What a minibinder needs to hold an RNA-binding protein from Actinomycetota

The surface the binder covers is mostly helical: a greasy strip of leucine, methionine and tryptophan, edged by arginine and glutamate. The target is an RNA-binding protein from Actinomycetota, and the sequence shown may be one domain of it. The binder is an 84-residue minibinder. Every structure and every binding result described here is computed; none has been measured.

Target: MTRRRAPRPAAEAFRVARDRVAPKTGLAAVQAAWSEALGERLAAVAKPVSERAGTLTVECVDGVWAQELDLMQEQLLGRLREELGERAPQALKFRVGRGA
Starting binder: MSRRERRAAELFRRIKRLLERIMDPSDPDFQRLIRALEAIVSGGGSSEHWEEVFDLGLEIWERDDSEDGTELFRLVMRLFRVFQ

Predicted starting complex, target first:
Amino acid sequence: MTRRRAPRPAAEAFRVARDRVAPKTGLAAVQAAWSEALGERLAAVAKPVSERAGTLTVECVDGVWAQELDLMQEQLLGRLREELGERAPQALKFRVGRGA
Amino acid sequence: MSRRERRAAELFRRIKRLLERIMDPSDPDFQRLIRALEAIVSGGGSSEHWEEVFDLGLEIWERDDSEDGTELFRLVMRLFRVFQ
């Protein structure tokens, strides 16, 4: 005895089901914790944009911010660890954002 | 006075001037930040002093709705570079 309704199979119905929001990656968790860990002011000038192999890429509003925040990696990573625990990135990479 | 010491003293003076615009010098957070910076600039600073400066700098910046808080944090980072 089947519990399944017999809906019309259609490529459109399949695409709609596939378009459901997938679970966020570790990047999304870091993005959500970014302001909590570092404050809204810092988040306004620097934002995480990608993560690969434990390294989080952070885009900054200009090169001075990118250079200076890079020097403070240990402090930034420490606050991220407090917020995220084992999900925190192991390293940060800083670069200038597209509009810089 | 060495070149590093002159630059550190100049940055410290600018930081203190900004702090005076942000908060009352009698504020415990003002006094804690200044003491930690004095230890760093005098050559007696430790990693604990830098952790305190960084944490206080972020907290002050978050509480301050002006560009002075942003500049304060940037000057702290520049001072850190002098000692790298």

The starting binder uses helices 3 and 4. Its Phe54, Leu58 and Trp61 on helix 3, with Phe73, Met77 and Phe80 on helix 4, cover the target's Leu42, Trp65, Leu69, Leu71, Met72 and Leu76. Around them, binder Asp55 pairs with target Arg79, Asp65 with Arg41, and Arg78 with Glu68, while the Glu62 side chain hydrogen-bonds to the backbone of Glu40 and Arg41. Each variant below is compared with the template, the best design so far. A variant predicted to be better becomes the new template; otherwise its edits are dropped.

Does binding survive Arg32Glu + Asp65Gly intact? Yes, and it is predicted to improve, so both edits are kept. Residue 32, on helix 2, touches nothing on the target before or after. In the loop after helix 3, Asp65 gives up its salt bridge with the target's Arg41, and Gly65 makes only slight contact there. The contacts don't explain the gain.

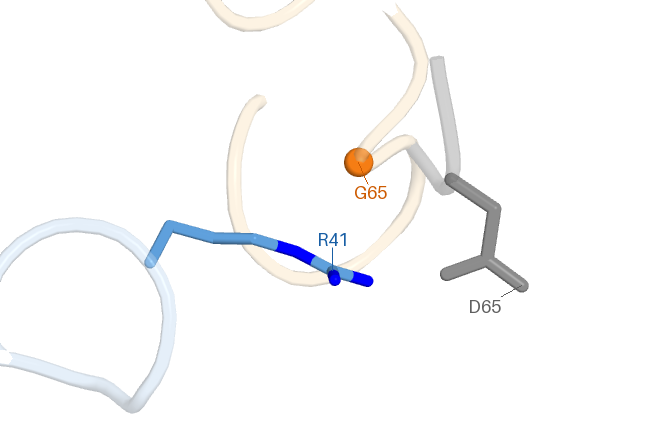
Close-up of Asp65Gly beside the target's Arg41, with the old side chain in gray, the new one in orange and the target in blue. Dashes in these pictures mark polar contacts in a single prediction; the text counts only contacts that most of the models share.

How would you characterise the binding outcome of Phe73Tyr? Severely impaired binding, by prediction, and the template stays. Phe73, on helix 4, lies against the target's Leu42 and Trp65. With tyrosine, the model finds no pose it can trust. This is the only edit, so the loss belongs to it; probably the added polar hydroxyl suits this greasy spot badly.

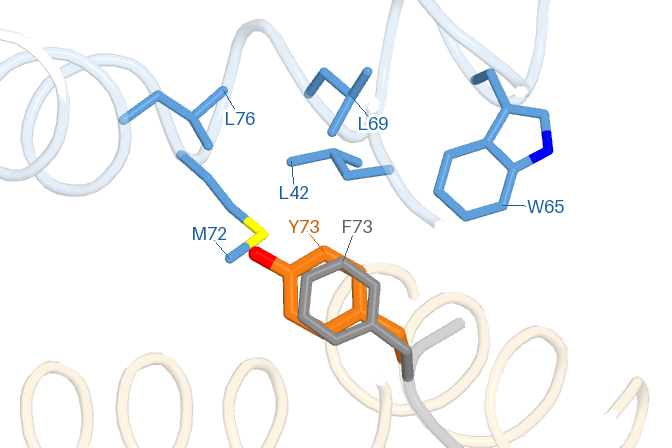
Close-up of Phe73Tyr with the target's Leu42, Trp65, Leu69, Met72 and Leu76.

Is the Glu62Gln + Met77His variant a stronger or weaker binder than the template? Much weaker, the model predicts, and neither edit is kept. Glu62 holds the backbone of the target's Glu40 and Arg41, and Met77 covers Trp65, Glu68, Leu69 and Met72. The variant's pose is too uncertain to read new contacts. Glutamine lacks glutamate's negative charge, which may matter beside Arg41, but the two edits can't be separated.

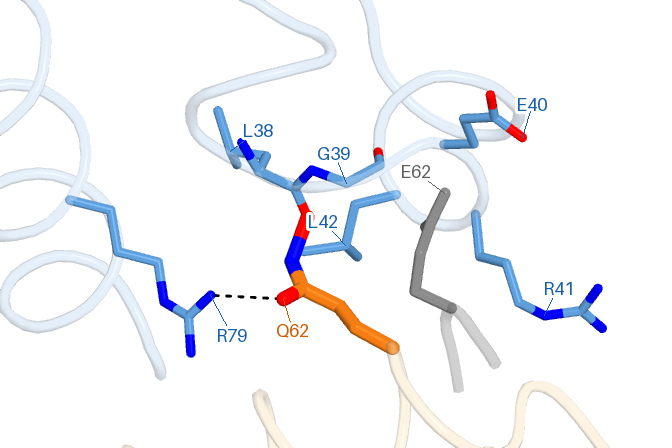
Close-up of Glu62Gln with the target's Leu38, Gly39, Glu40, Arg41, Leu42 and Arg79.

Would the binder bind better or worse after Trp61Tyr + Phe73Leu + Arg81Met? Far worse, according to the prediction, so the template stands. Trp61 covers the target's Arg41, Leu42 and Trp65; Phe73 shares the last two; Arg81 lies on Leu71 and hydrogen-bonds to Gln67. No reliable pose shows what replaces these contacts. Tyr61 and Leu73 are both smaller than the side chains they replace, which may leave the greasy strip less well filled.

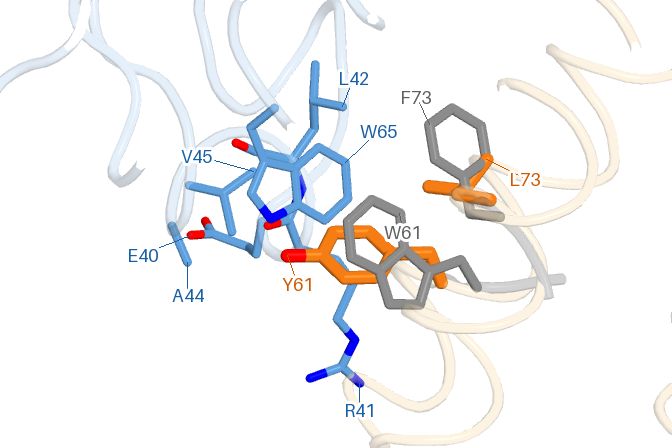
Close-up of Trp61Tyr and Phe73Leu, the variant laid onto the earlier design's pose, with the target's Glu40, Arg41, Leu42, Ala44, Val45 and Trp65.

What does Phe54Tyr + Arg81Tyr do to how well the binder recognises the target? Recognition is predicted to suffer badly, and both edits are dropped. Phe54 nestles among the target's Met72, Gln75, Leu76 and Arg79, while Arg81 reaches Gln67 and Leu71. The variant has no dependable pose. One plausible cost is the polar hydroxyl that Tyr54 brings to a largely greasy contact, though the second edit may share the blame.

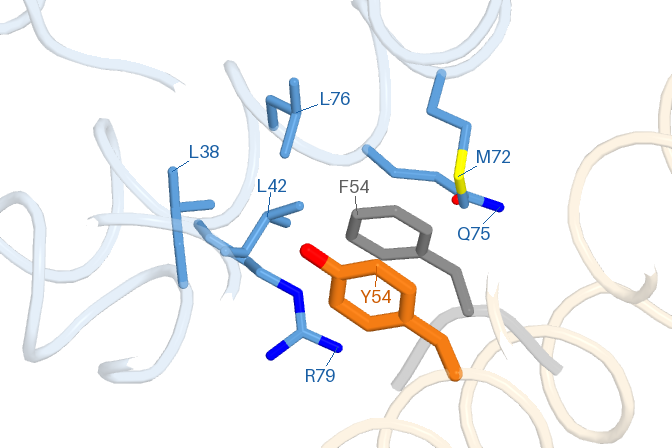
Close-up of Phe54Tyr with the target's Leu38, Leu42, Met72, Gln75, Leu76 and Arg79.

How would you rate Leu58Met + Arg74Leu + Arg78Val as a modification to the binder's binding? Very harmful, most likely, and the template is unchanged. Leu58 fits against the target's Leu42 and Arg79, Arg74 lies over Trp65, and Arg78 just reaches Glu68. The new contacts can't be read with confidence. The edits remove two positive charges near the negative Glu68, a likely part of the loss.

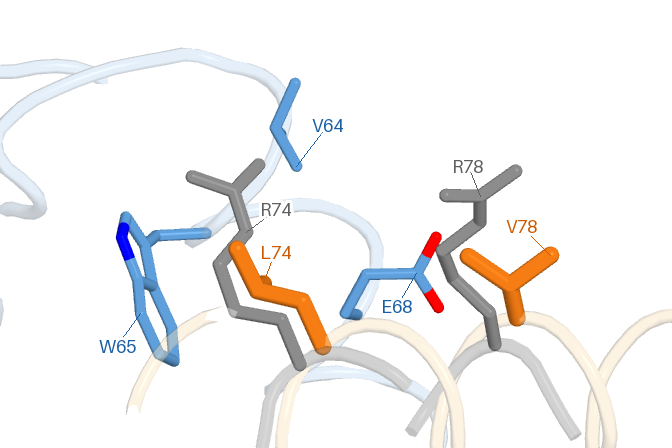
Close-up of Arg74Leu and Arg78Val with the target's Val64, Trp65 and Glu68.

Does binding survive Leu58Met + Trp61Phe + Glu62Ser intact? No, it is predicted to weaken greatly, and the edits are not kept. All three sit on helix 3, where Leu58 and Trp61 cover the target's Leu42 and Glu62 holds the backbone of Glu40 and Arg41. The model gives no trustworthy replacement pose. Serine is short and uncharged, so it probably can't do glutamate's job, but the three effects remain tangled.

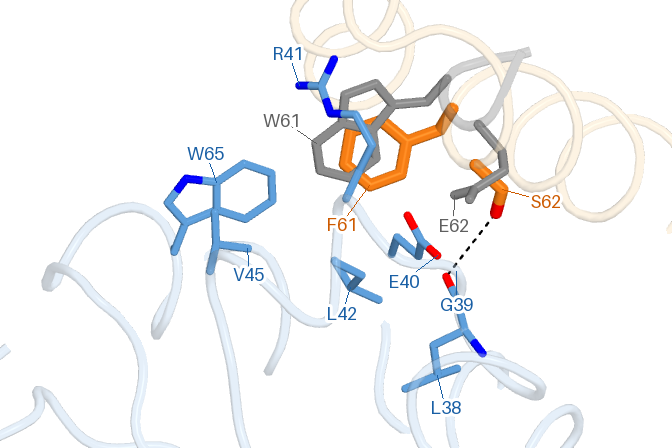
Close-up of Trp61Phe and Glu62Ser with the target's Leu38, Gly39, Glu40, Arg41, Leu42, Val45 and Trp65.

How would you characterise the binding outcome of Asp55Asn + Phe80Met? Improved binding, by prediction, and both edits join the template. Asp55's salt bridge with the target's Arg79 becomes a hydrogen bond from Asn55. Phe80 covers Leu71 and Met72; Met80 covers Met72 and Gln75. The Gln84 side chain also gains a hydrogen bond to the backbone of Leu71. Both new side chains plausibly suit their neighbours, one polar and one greasy, but neither can claim the gain alone.

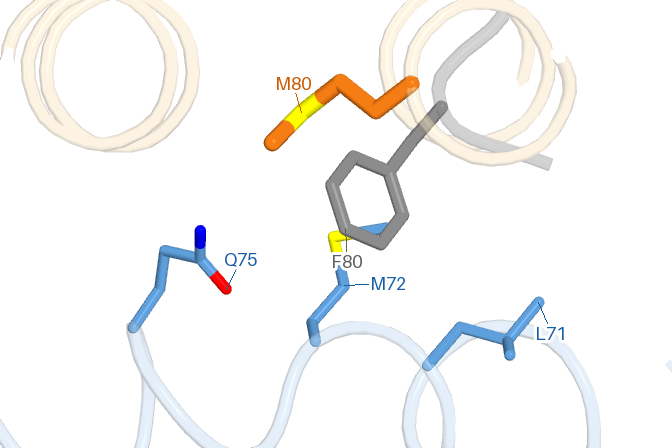
Close-up of Phe80Met with the target's Leu71, Met72 and Gln75.

Is the Trp61Tyr + Met77Ile + Arg81Leu variant a stronger or weaker binder than the template? Much weaker, the model predicts, so the template stays. Here the contacts can be read, and they change little: Tyr61 still meets the target's Arg41, Leu42 and Trp65, and Leu81 still meets Leu71. Ile77 loses Trp65, and Gln84 loses its bond to the Leu71 backbone. These small changes don't fully explain so large a drop.

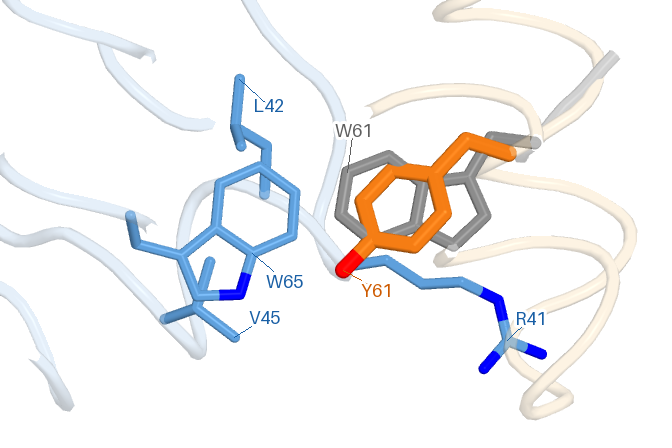
Close-up of Trp61Tyr with the target's Arg41, Leu42, Val45 and Trp65.

Would the binder bind better or worse after Leu58Phe + Arg74Glu + Arg78Asp? Far worse, according to the prediction, and all three edits are dropped. Leu58 touches the target's Leu42 and Arg79; Arg74 covers Trp65 and pairs with Glu68, which Arg78 just reaches. No firm pose emerges for the variant. Turning two positive residues negative beside Glu68 should create repulsion, a likely contributor.

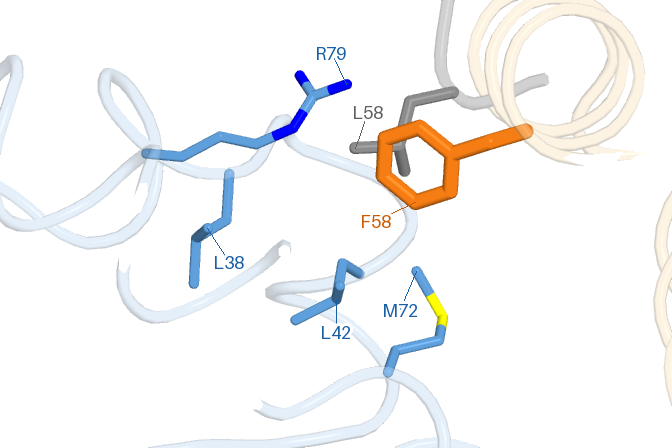
Close-up of Leu58Phe with the target's Leu38, Leu42, Met72 and Arg79.

What does Arg74Gly + Arg81His do to how well the binder recognises the target? Recognition is expected to suffer badly, and the template stands. Arg74 covers the target's Trp65 and forms a salt bridge with Glu68; Arg81 lies on Leu71. The variant's pose is unreliable. Glycine has no side chain with which to replace either of Arg74's contacts, which probably hurts, though histidine's share is unknown.

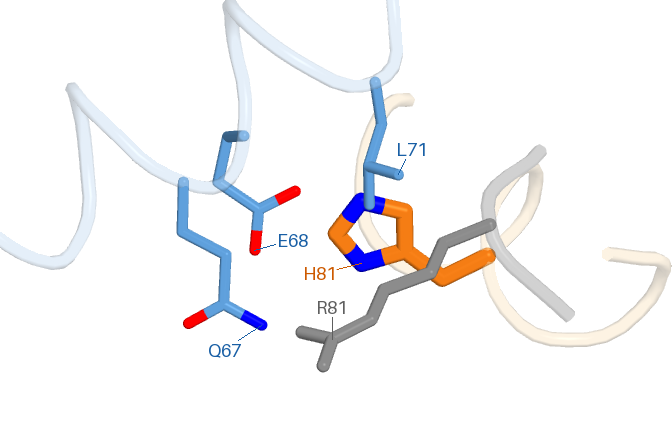
Close-up of Arg81His with the target's Gln67, Glu68 and Leu71.

How would you rate Trp50Phe as a modification to the binder's binding? Beneficial, most likely, and phenylalanine enters the template. Trp50, at the rim on helix 3, only grazes the target's Gln75, and Phe50 has no steady contact at all. Gln84 also loses its bond to the Leu71 backbone. As the only edit, Trp50Phe earns the predicted gain, but the contacts don't show why.

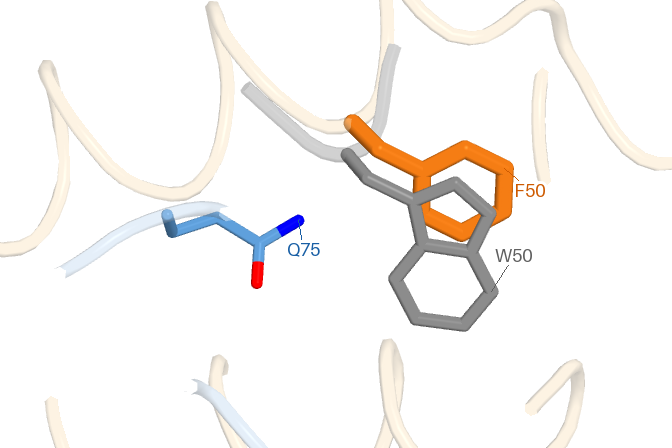
Close-up of Trp50Phe with the target's Gln75.

Does binding survive Ser47Arg + Glu51Ser + Glu59Asp intact? Yes, and it is predicted to improve, so all three edits are kept. None of the old side chains on helix 3 holds the target steadily. Arg47 now forms a salt bridge with the target's Glu74, Asp59 forms one with Arg79, and Ser51 lightly touches Gln75. The two new pairings of opposite charge are a likely source of the gain.

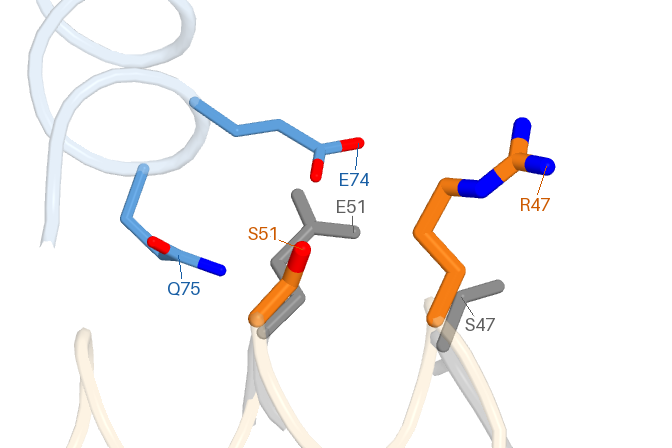
Close-up of Ser47Arg and Glu51Ser with the target's Glu74 and Gln75.

How would you characterise the binding outcome of Gly65Tyr + Arg74Met? Impaired binding, by prediction, so the template is retained. Tyr65 makes more contact than glycine did, covering the target's Arg41 and bonding to it through its own backbone. Met74 still covers Trp65 and reaches Glu68, but it can't keep Arg74's salt bridge. That lost charge pairing may outweigh the gains, though the edits came together.

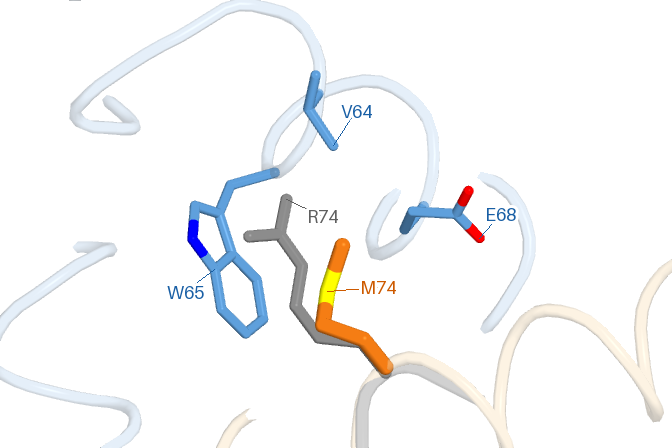
Close-up of Arg74Met, the old binder laid onto the new pose, with the target's Val64, Trp65 and Glu68.

Is the Phe50Ile + Phe54Leu variant a stronger or weaker binder than the template? Weaker, the model predicts, and neither edit is kept. Leu54 still meets the target's Met72 and Gln75 and adds Leu71, but loses Leu76. Nearby, Leu58 lets go of Leu38 and Leu42. Leucine is smaller than phenylalanine and has no ring, so it may fill this site less well; Ile50 makes no steady contact.

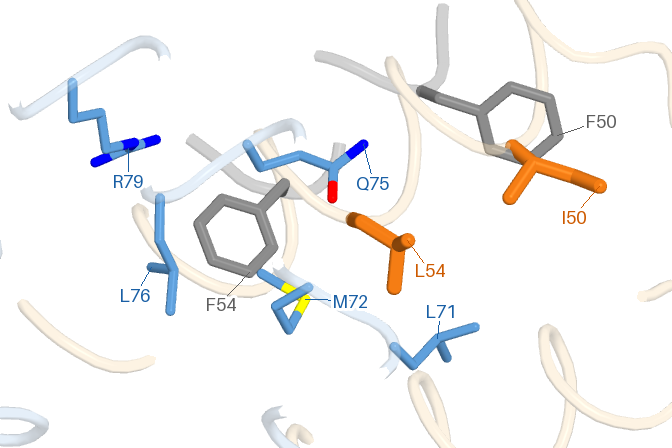
Close-up of Phe54Leu and Phe50Ile with the target's Leu71, Met72, Gln75, Leu76 and Arg79.

Would the binder bind better or worse after Gly65Lys? Worse, apparently, in the model's prediction, and glycine stays. Lys65 touches the target's Arg41 no more than glycine did. Asp64 and Thr70 gain hydrogen bonds to Arg41, while Glu62 loses its backbone one. The loss belongs to this single edit. Placing like charges together may contribute, but the contacts don't settle it.

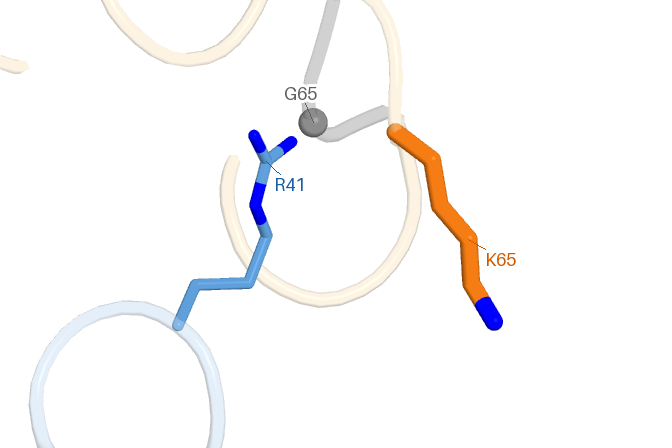
Close-up of Gly65Lys with the target's Arg41.

What does Glu62Asp + Gly69Ser + Gln84Leu do to how well the binder recognises the target? Recognition is predicted to improve, and the three edits enter the template. Asp62 keeps its side-chain hydrogen bonds to the backbone of the target's Glu40 and Arg41, although backbone bonds from residues 61 and 62 to Arg41 disappear. Ser69 touches nothing, and Leu84 grazes Leu71 and Met72 as Gln84 did. Asp62 retains the negative charge, which probably helps it fit, but the source of the gain is unclear.

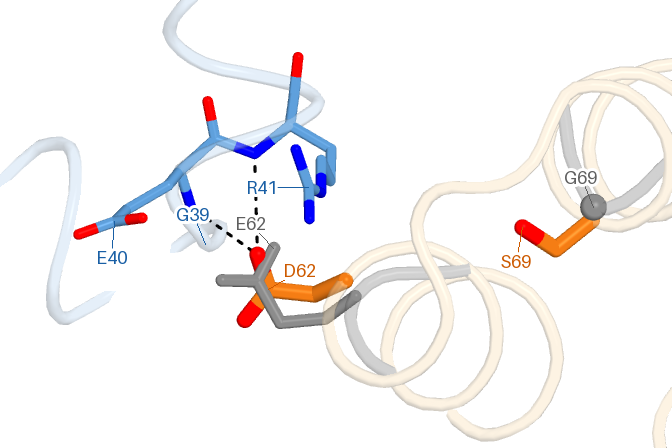
Close-up of Glu62Asp and Gly69Ser with the target's Gly39, Glu40 and Arg41.

How would you rate Phe50Ala + Arg78Ala as a modification to the binder's binding? Neutral, most likely, and the template stays as it was. Ala50 grazes the target's Gln75 just as Phe50 did, and Ala78 gives up only Arg78's faint touch on Glu68. Both old side chains contributed little contact, which fits the small predicted effect.

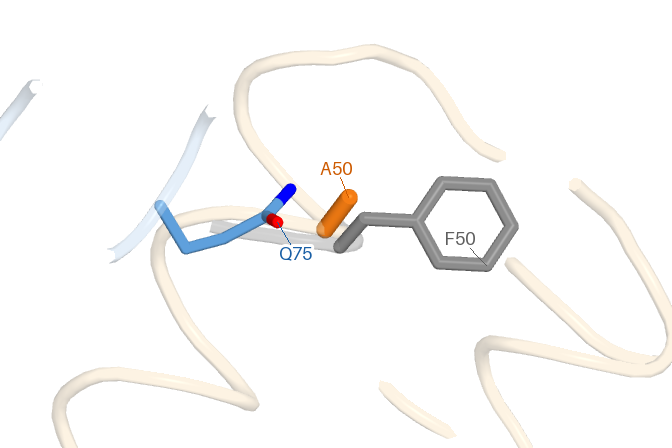
Close-up of Phe50Ala with the target's Gln75.

The best design is therefore the template that took in Glu62Asp + Gly69Ser + Gln84Leu. It is predicted to bind far better than the starting binder, with a confidently modelled interface.

Final binder: MSRRERRAAELFRRIKRLLERIMDPSDPDFQELIRALEAIVSGGGSREHFSEVFNLGLDIWDRDGSEDSTELFRLVMRLMRVFL

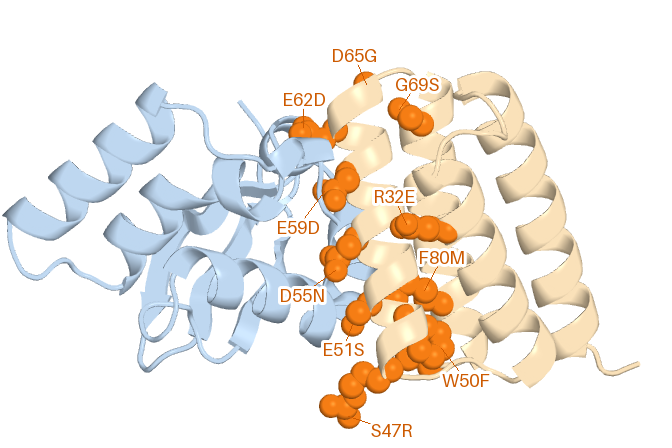
The whole final complex, with the target in pale blue, the binder in pale orange and the side chains that differ from the start as orange spheres.

What does this target want from a binder? The predictions favor a greasy core that is left largely alone. Phe73 is the clearest case: tyrosine alone is very costly there. Trp61, Leu58, Phe54 and Met77 also look worth keeping, since every variant that changes them is predicted to be worse, though always alongside other edits. Position 80 is more lenient and accepts methionine.

Around that core, charge should match the target. The predictions favor arginine at 74, beside the target's Trp65 and Glu68, and a short acid or glutamate at 62, facing the backbone of Glu40 and Arg41; glutamine and serine at 62 appear only in losing combinations. Arginine at 81 is also best left in place, though its own share is never isolated. Arg47 opposite Glu74 and Asp59 opposite Arg79 look useful, and Asn55 can serve Arg79 without a charge.

At the edges, less can be enough. Glycine at 65 is favored over lysine, and probably over tyrosine. Phenylalanine at 50 is favored over tryptophan, while Arg78 seems dispensable when replaced by alanine. What to avoid is polar groups in the greasy core, negative charge near Glu68, and the assumption that more contacts always mean stronger predicted binding.